# Nanobody variants against a bacterial SnoaL-like domain-containing protein

Target sequence: MTATELVQAYYDAFNAGDMPAFLALLSEDVVHDINQGDRQMGKAAFAAFMDKMNRCYKERLSDIVVMQSADGSRAAAEFVVHGQYLANDEGLPPAQGQTYVLPAGAFFHIHCGKIARVTNYYNLNDWVEQVC

Starting nanobody (VHH) sequence: EVQLVESGGGLVQPGGSLRLSCTTSTSLSNLLSVGWYRQAPGKQRELVASIFLGGRIYYADSMKGRFTISRDNARNTVFLEMNNLTTEDTAVYYCNARDKGDGFSSESYWGQGTQVTVSS

Modelled complex:
Amino acid sequence: MTATELVQAYYDAFNAGDMPAFLALLSEDVVHDINQGDRQMGKAAFAAFMDKMNRCYKERLSDIVVMQSADGSRAAAEFVVHGQYLANDEGLPPAQGQTYVLPAGAFFHIHCGKIARVTNYYNLNDWVEQVC
Amino acid sequence: EVQLVESGGGLVQPGGSLRLSCTTSTSLSNLLSVGWYRQAPGKQRELVASIFLGGRIYYADSMKGRFTISRDNARNTVFLEMNNLTTEDTAVYYCNARDKGDGFSSESYWGQGTQVTVSS
């Protein structure tokens, strides 16, 4: 698979809610750079992050465009997150099904046919204004 | 990793006022939110008021007009001014802070709580 095909498969699995397929695209030592947050190491940490997110939110990604470096070691994507706040998350107002729309981007490192790093970006304050 | 210390609770008569304080171990600018929850006997903990990243303030509908949240960034302190108290406001009041993290997976921290009792 090209880097572009691999990242597209990653987003297809995300949108399908297929966590086994999603995690299978990651290396065991995958680096997860969380938007405005900590760097997490390893597939288990990434899976735990996804579990926390999925308890309170439902997200679908649209308008996905994937790009790659000439040597295929790096990729980038831009997309739009369509989300809904469905269950109470501590520190936020009560969940009432608030919807949000976030332009977002990500950068990837590809190694040995796997995603070795995902670095995500979106405007955190924009998200706060929409869910609060 | 974020420590929170509440103070200012006590016994007050109906119609009275109290001011709660919460001091955090970190700069308030490091937080996604900081504010107050309460838990009355036999009830679930509920959000009372919070200040969010960017300065946005939330009040629960039942507290609007009676409660005011404010902050002193230099002292890492958040206040809840409670006016026109009724027996329905009797609860343990907890300070809650949520670090910035990524918003979705950020950690939430609790203080020990301070008792507010409204009775004649």
């Amino acid at each position: 698979m090209t880097a572009t095909e691999l990242v597209q498969a990653y987003y297809d699995a995300f949108n399908a809610g297929d966590m086994p397929a999603f995690l299978a695209l990651l290396s065991e030592d995958v680096v997860h750079d969380i938007n405005q947050g900590d760097r997490q190491m390893g597939k288990a940490a990434f899976a735990a992050f996804m579990d926390k997110m999925n308890r309170c939110y439902k997200e679908r990604l649209s308008d996905i465009v994937v790009m790659q470096s000439a040597d295929g070691s790096r990729a980038a994507a831009e997309f739009v997150v369509h989300g809904q706040y469905l269950a109470n998350d501590e520190g936020l107002p009560p969940a009432q099904g608030q919807t949000y729309v976030l332009p977002a981007g990500a950068f990837f490192h590809i190694h040995c046919g796997k995603i070795a790093r995902v670095t995500n970006y979106y405007n955190l304050n924009d998200w706060v204004e929409q869910v609060c | 990793e974020v420590q929170l210390v509440e103070s200012g609770g006590g016994l007050v008569q109906p119609g009275g006022s109290l001011r709660l304080s919460c001091t955090t171990s970190t700069s308030l600018s490091n937080l996604l939110s900081v504010g107050w929850y309460r838990q009355a006997p036999g009830k679930q903990r509920e959000l009372v008021a919070s200040i969010f990243l960017g300065g946005r303030i939330y009040y629960a509908d039942s507290m609007k007009g009676r409660f005011t949240i404010s902050r002193d960034n230099a002292r890492n302190t958040v206040f809840l001014e409670m006016n026109n108290l009724t027996t329905e406001d009797t609860a343990v009041y907890y300070c809650n802070a949520r670090d910035k993290g990524d918003g979705f997976s950020s950690e939430s921290y609790w203080g020990q709580g301070t008792q507010v009792t409204v009775s004649s």

The site on this SnoaL-like protein took in a loop from Asp89 to Pro94, acidic at its start and nonpolar at its end, and a helix carrying Leu124, Trp127, Val128 and Glu129. It also included a strand region around Gly37 and Asp38, and a helical face with Phe49, Lys52, Met53 and Tyr57. The starting nanobody met it with all three CDRs and several framework residues.

Residues are numbered sequentially along each chain, not by an antibody scheme. All structures and binding outcomes here were computed by prediction, and none was measured in the lab. Each variant was built on the best design up to that point, called the working design, and compared with it.

## 1. Lysine in place of Arg98, tyrosine in place of Phe104

With these two CDR3 swaps, the variant ranked far worse. In the starting nanobody, Arg98 formed a salt bridge with target Asp89 and a hydrogen bond to the backbone of Glu90, while Phe104 lay against target Met53, Tyr57, Tyr100, Tyr122 and Trp127.

Both swaps were conservative, but lysine offers fewer hydrogen-bond donors than arginine, and tyrosine adds a hydroxyl that is costly to bury without a partner. The variant could not be placed reliably on the target, so there were no new contacts to show which change mattered. The starting nanobody remained the working design.

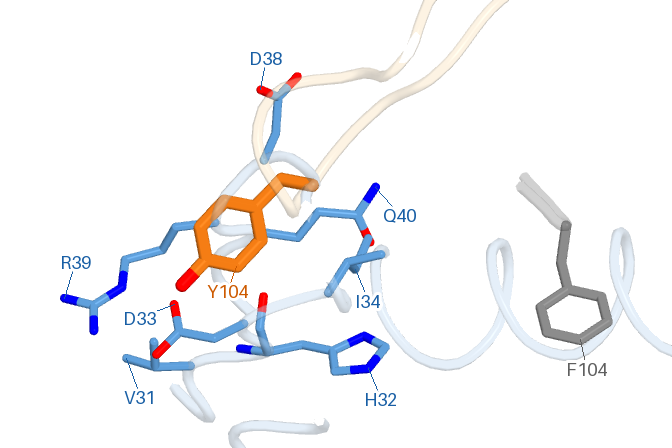
Tyrosine in place of nanobody Phe104, overlaid on the earlier pose near target Ile34, Asp38 and Gln40, with the old side chain gray, the new one orange and target residues blue. Each close-up shows one of several predicted models, with close polar atoms joined by dashes; a bond that most other predictions lack is treated as absent in the text.

## 2. Glutamine in place of Ser50, histidine in place of Ser108

Replacing these serines, in CDR2 and CDR3 respectively, made predicted binding much weaker. Ser50 had only grazed target Gly91, whereas Ser108 had rested on target Glu90 and hydrogen-bonded to it. No trustworthy pose emerged for the variant. Larger side chains may have crowded the target loop, but neither swap was tested alone, and both were dropped.

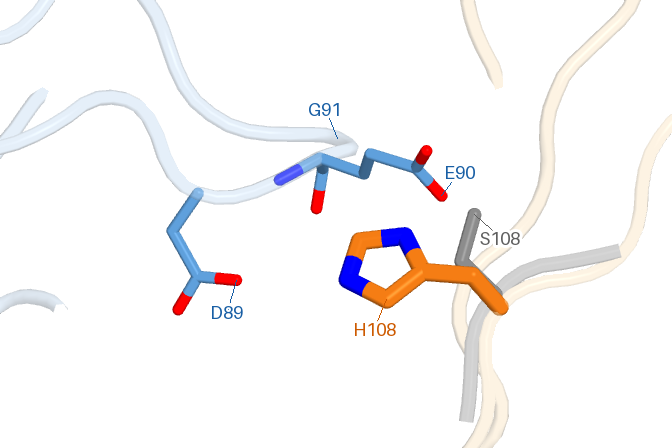
Histidine in place of nanobody Ser108, overlaid on the earlier pose beside target Asp89, Glu90 and Gly91.

## 3. Arginine in place of both Leu53 and Ser105

The two arginines brought a large predicted loss. Leu53 in CDR2 had leaned on target Leu124 and Asn125. Ser105 in CDR3 had touched target Phe49 and Lys52, with a backbone hydrogen bond to the latter.

The variant's position on the target was too uncertain to interpret. Long, positive side chains plausibly suited neither the nonpolar Leu124 nor the like-charged Lys52. The working design did not change.

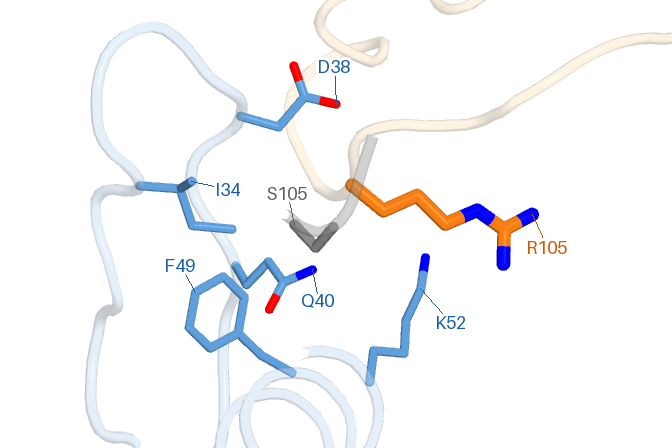
Arginine in place of nanobody Ser105, overlaid on the earlier pose near target Asp38, Phe49 and Lys52.

## 4. Glycine in place of both Ser105 and Ser106

Computed binding went up with this pair of CDR3 glycines. Position 105 left target Phe49 and Lys52 and made a backbone hydrogen bond to Asp89, and position 106 shifted its faint contact from Lys52 to Asp89. Nanobody Leu32, Arg98 and Phe104 gained packing against target Leu92, Glu90 and Leu124, respectively. Hydrogen bonds from nanobody Arg56 to target Cys132 and from nanobody Gly101 to target Gly37 were lost.

Glycine allows backbone angles that other residues resist, which may have let CDR3 turn toward the acidic loop. Both swaps entered the working design.

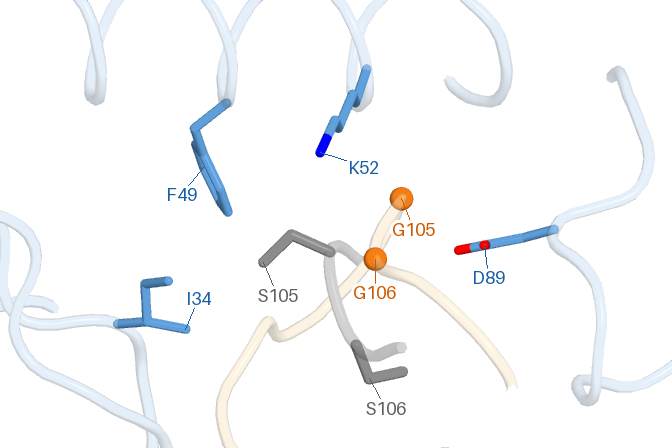
Glycines in place of nanobody Ser105 and Ser106, with target Ile34, Phe49, Lys52 and Asp89.

## 5. Asparagine in place of Gly105

This single swap ranked worse. Asn105 gave up the backbone hydrogen bond to target Asp89 and took up the contacts with Phe49 and Lys52 that serine had made. The packing of nanobody Leu32 on target Leu92 and of nanobody Arg98 on target Glu90 disappeared, as did a backbone bond between nanobody Gly101 and target Asp38.

New contacts, including nanobody Asp102 against target Ile34 and Phe49, did not compensate. The result suggested that glycine at 105 supported a more favorable loop shape, and it was retained.

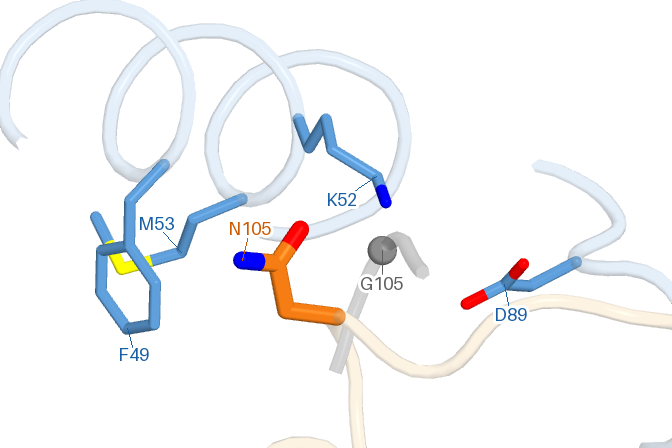
Asparagine in place of nanobody Gly105, with target Phe49, Lys52, Met53 and Asp89.

## 6. Alanine in place of Arg98, leucine in place of Lys100

Predicted binding was sharply reduced when these two positive charges left CDR3. Ala98 lost the salt bridge to target Asp89 and the bond to the Glu90 backbone, and hardly reached the loop. Nanobody Trp110 also lost its hydrogen bond to Glu90. Leu100, like the lysine before it, made only glancing contacts around target Gln36 and Gly37. The contacts therefore pointed to position 98 as the likelier cause. Neither swap was kept.

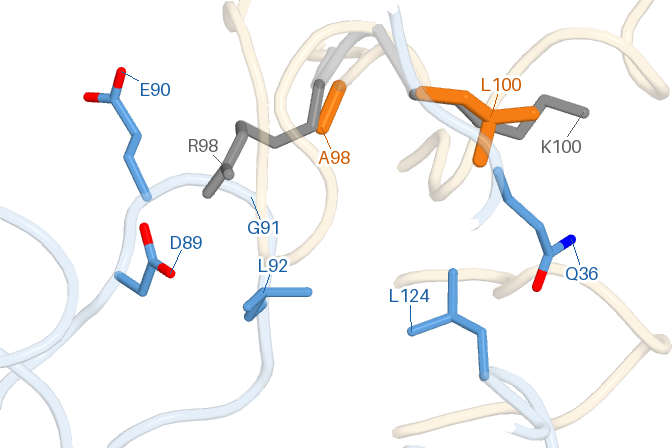
Alanine in place of nanobody Arg98 and leucine in place of Lys100, with target Gln36, Asp89, Glu90 and Leu124.

## 7. Phenylalanine in place of Leu32, arginine in place of Gly101

This variant, altered in CDR1 and CDR3, showed weaker predicted binding. Phe32 kept leucine's contacts with target Leu92 and Leu124 and added Trp127 and Val128. Arg101 preserved the backbone-to-backbone hydrogen bond with target Asp38. These contacts did not explain the loss, a reminder that touching more residues need not mean fitting better. The pair was set aside.

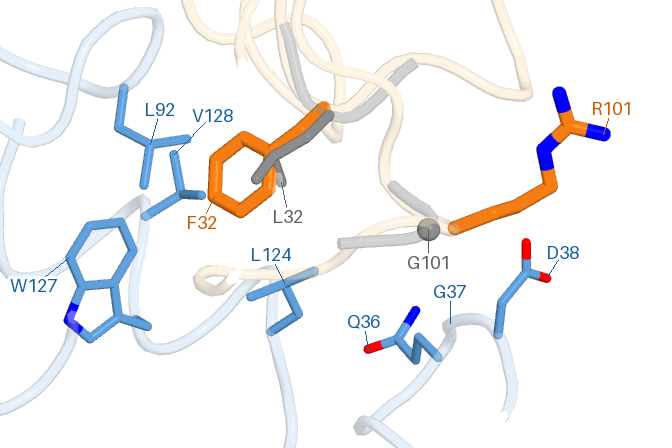
Phenylalanine in place of nanobody Leu32 and arginine in place of Gly101, with target Asp38, Leu92, Leu124, Trp127 and Val128.

## 8. Arginine in place of Gly54, leucine in place of Arg98

Computed binding went down steeply with these swaps. Arg54 in CDR2 made fuller contact with target Asn125 than glycine had. Leu98 still lay against target Gly91 and Leu92, but it could neither pair with Asp89 nor donate a side-chain hydrogen bond to the Glu90 backbone. The bond from nanobody Trp110 to Glu90 vanished again.

Together with variant 6, this suggested that nonpolar contact at 98 could not substitute for a positive charge. The working design stayed as it was.

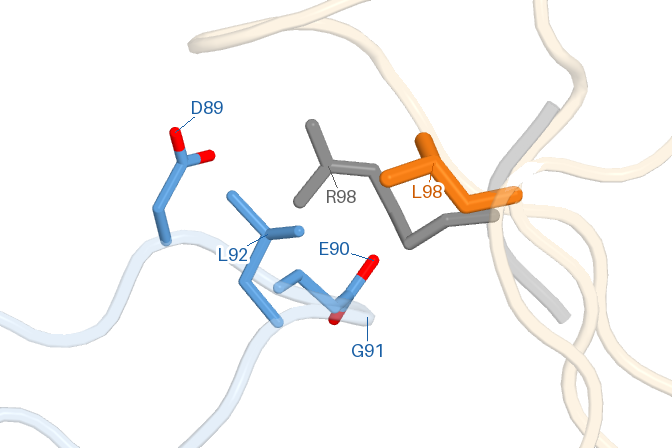
Leucine in place of nanobody Arg98, with target Asp89, Glu90, Gly91 and Leu92.

## 9. Proline in place of Phe104

Proline at this CDR3 position gave a predicted gain. The smaller ring stayed against target Met53, Tyr57 and Trp127 but no longer reached Leu92, Tyr122 or Leu124. Nanobody Leu32, Lys100 and Asp102 picked up packing on target Val128, Gln36 and Ile34, respectively, while some other contacts lapsed, including the backbone bond from nanobody Gly101 to target Asp38.

Proline restricts the backbone, so it may have steadied a glycine-rich loop while still offering a nonpolar surface. Pro104 was carried forward.

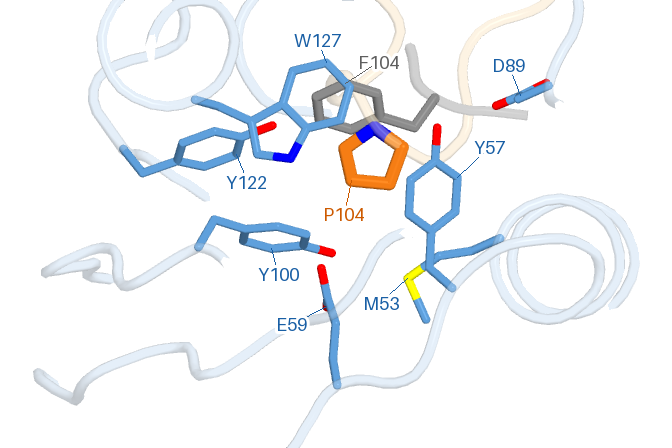
Proline in place of nanobody Phe104, with target Met53, Tyr57, Tyr122 and Trp127.

## 10. Glycine in place of Phe52, arginine in place of Lys100

The variant carrying these swaps ranked far worse. Phe52 in CDR2 had spanned target Leu92, Pro93, Val128 and Cys132, whereas glycine only skimmed Pro93 and Cys132. Nanobody Tyr37 lost its hold on target Gly91, and nanobody Leu53 came off target Leu124. Arg100 kept lysine's contact with Leu124 and exchanged packing on target Gln36 for a hydrogen bond to Asn125.

Removing the aromatic ring probably left a gap in the nonpolar interface, though that swap was not isolated. Both were discarded.

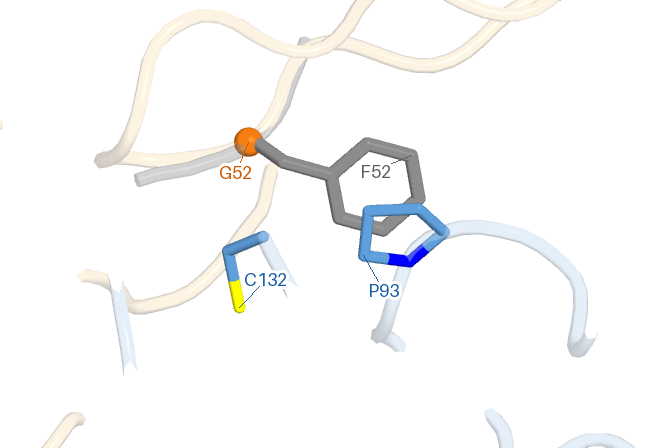
Glycine in place of nanobody Phe52, with the earlier nanobody overlaid on the new pose beside target Pro93 and Cys132.

## 11. Arginine in place of Tyr58, serine in place of Gly103

A large predicted loss followed these swaps in CDR2 and CDR3. Tyr58 had covered target Pro93 and Pro94, a typical pairing of an aromatic ring with prolines. Arg58 kept Pro93 and bonded to the backbone of target Cys132, but let go of Pro94. Gly103 had made a backbone hydrogen bond to target Tyr122, whereas serine found no lasting contact.

Nanobody Tyr37 also parted from target Gly91, and nanobody Phe52 from target Leu92. Either swap could have loosened the fit, and neither was adopted.

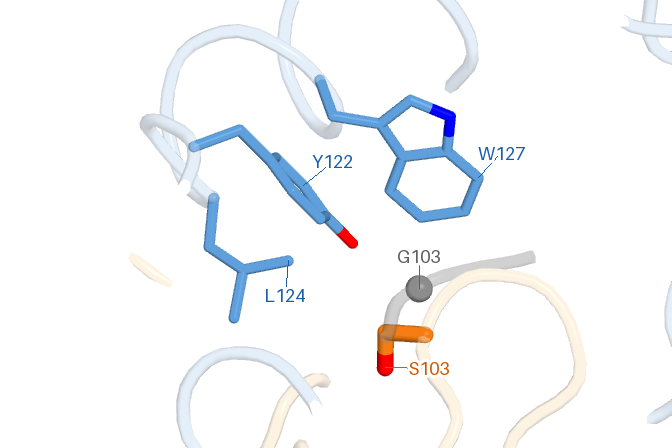
Serine in place of nanobody Gly103, with target Tyr122, Leu124 and Trp127.

## 12. Lysine in place of Arg98, alanine in place of Gly101

Predicted binding was improved by this CDR3 pair. Lys98 preserved the salt bridge with target Asp89, the bond to the Glu90 backbone and the contact with Leu92. Where glycine had only brushed the target strand, Ala101 settled against Asp38 and made a backbone-to-backbone hydrogen bond with it. Nanobody Gly105 regained its bond to target Asp89 and nanobody Arg56 reached target Val128, although the packing gained in variant 9 was lost.

Both swaps joined the working design, with their separate contributions unknown. Lysine's fit here hinted that Tyr104 had been the difficulty in variant 1, though the surrounding loop had since changed.

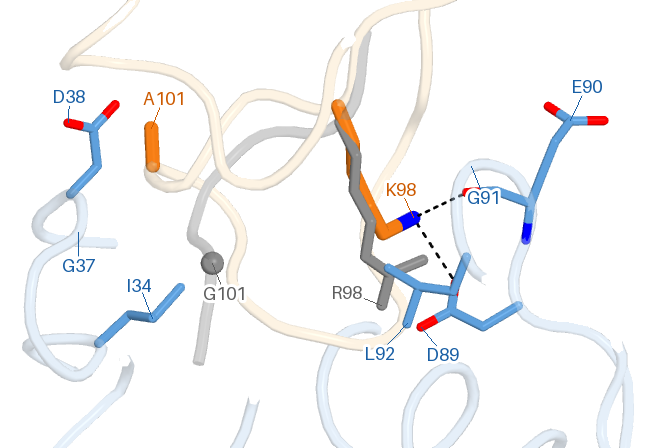
Lysine in place of nanobody Arg98 and alanine in place of Gly101, with target Asp38, Asp89, Glu90 and Leu92.

## 13. Tryptophan in place of Arg56, serine in place of Asn96

These swaps left predicted binding much weaker. Arg56 in CDR2 had stretched along target Val128, Glu129 and Cys132, forming a salt bridge with Glu129 and a hydrogen bond to the Cys132 backbone. Tryptophan retained only a marginal contact with Glu129. In CDR3, Asn96 had lightly touched target Glu90 and Gly91, and serine made no consistent contact.

The lost charge pair seemed the likelier cause, since an aromatic ring cannot form a salt bridge. The working design kept both original residues.

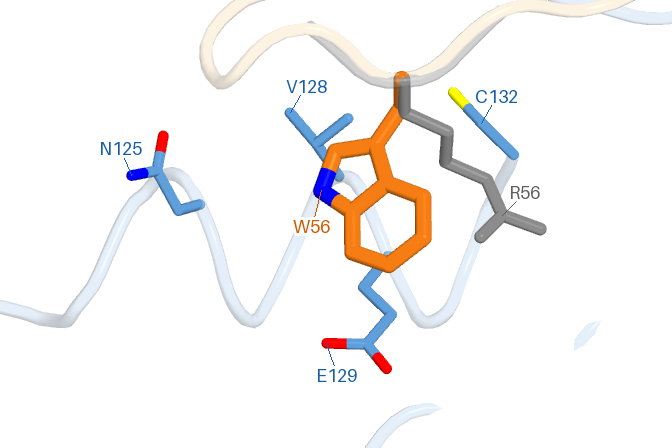
Tryptophan in place of nanobody Arg56, with target Asn125, Val128, Glu129 and Cys132.

## 14. Histidine in place of Leu53, leucine in place of Asp102

Computed binding went down for this variant. His53 sat on target Leu124 as leucine had, and Leu102 stayed at the fringe of target Ile34, Gln40 and Phe49, like the aspartate. The unchanged contacts offered no clear explanation, though polar histidine may be a poorer partner for Leu124. The swaps were not retained.

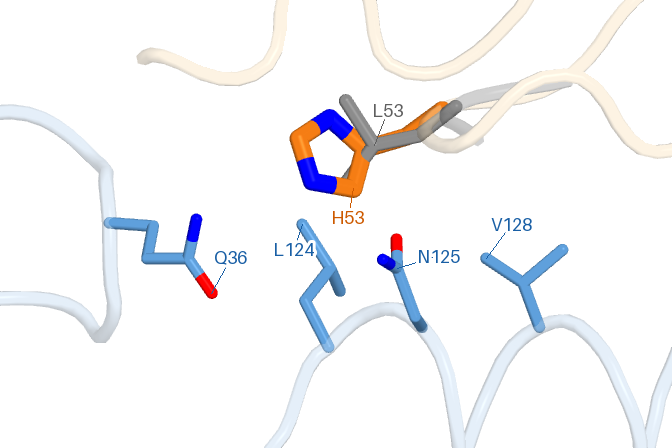
Histidine in place of nanobody Leu53, with target Gln36, Leu124, Asn125 and Val128.

## 15. Tyrosine in place of Phe52, lysine in place of Pro104

This combination ranked worse. Tyr52 met the same target residues as phenylalanine, and Lys104 kept target Tyr57 and Trp127 while adding Met53, so no missing contact accounted for the result. A hydroxyl or a charge in largely nonpolar surroundings may have carried a cost, as may the loss of proline's rigidity. The working design was left unchanged.

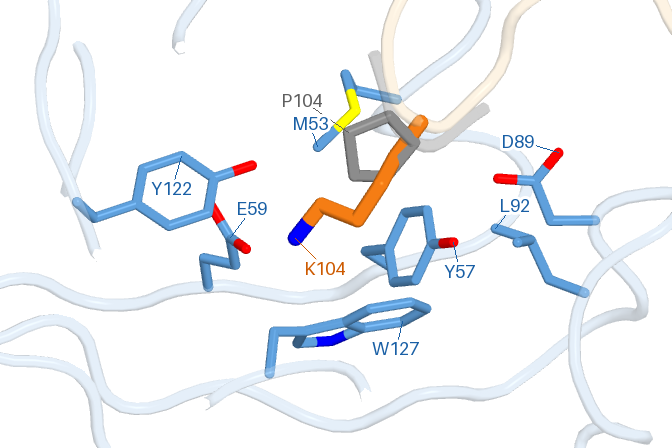
Lysine in place of nanobody Pro104, with target Met53, Tyr57 and Trp127.

## The final design

Variant 12 was the best overall. It ranked far better than the starting nanobody, and its interface was predicted with confidence. All its changes lay in CDR3: Lys98, Ala101, Pro104, Gly105 and Gly106.

Final sequence: EVQLVESGGGLVQPGGSLRLSCTTSTSLSNLLSVGWYRQAPGKQRELVASIFLGGRIYYADSMKGRFTISRDNARNTVFLEMNNLTTEDTAVYYCNAKDKADGPGGESYWGQGTQVTVSS

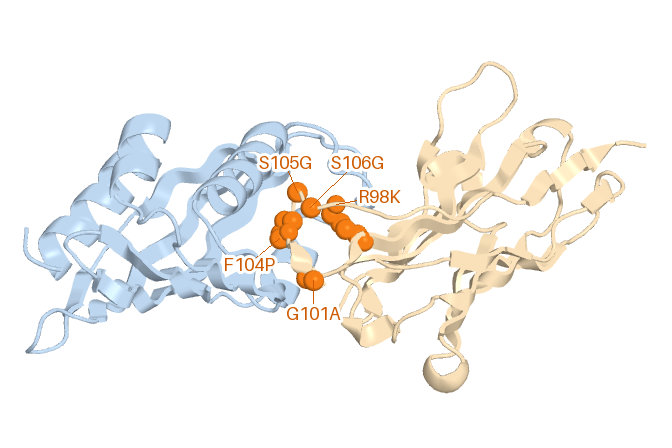
The whole final complex, with the target pale blue, the nanobody pale orange and the side chains that differ from the start as orange spheres.

## What this target wants from a binder

The predictions favored a polar grip on the target loop at Asp89, Glu90 and Gly91. A positive side chain at nanobody position 98, arginine or lysine, paired with Asp89. Nanobody Ser108 and Trp110 hydrogen-bonded to Glu90, and nanobody Ser33 and Tyr37 to the Gly91 backbone.

Beside this, they favored nonpolar cover: aromatic Phe52 and Tyr58 over the target stretch from Leu92 to Pro94, and leucines at 32 and 53 against target Leu124. Further salt bridges joined nanobody Arg56 to target Glu129 and nanobody Glu107 to target Lys52.

In the middle of CDR3, backbone shape appeared to matter more than bulk. Single swaps supported proline over phenylalanine at 104 and glycine over asparagine at 105, while Ala101 and Gly106 were favored only as members of pairs.

The remaining cautions came from paired swaps, so each is an inference. The predictions disfavored removing the positive charge at 98 or 56, losing the aromatic ring at 52 or 58, enlarging the small residues at 50, 103 or 108, and adding polar groups at 52, 53 or 104.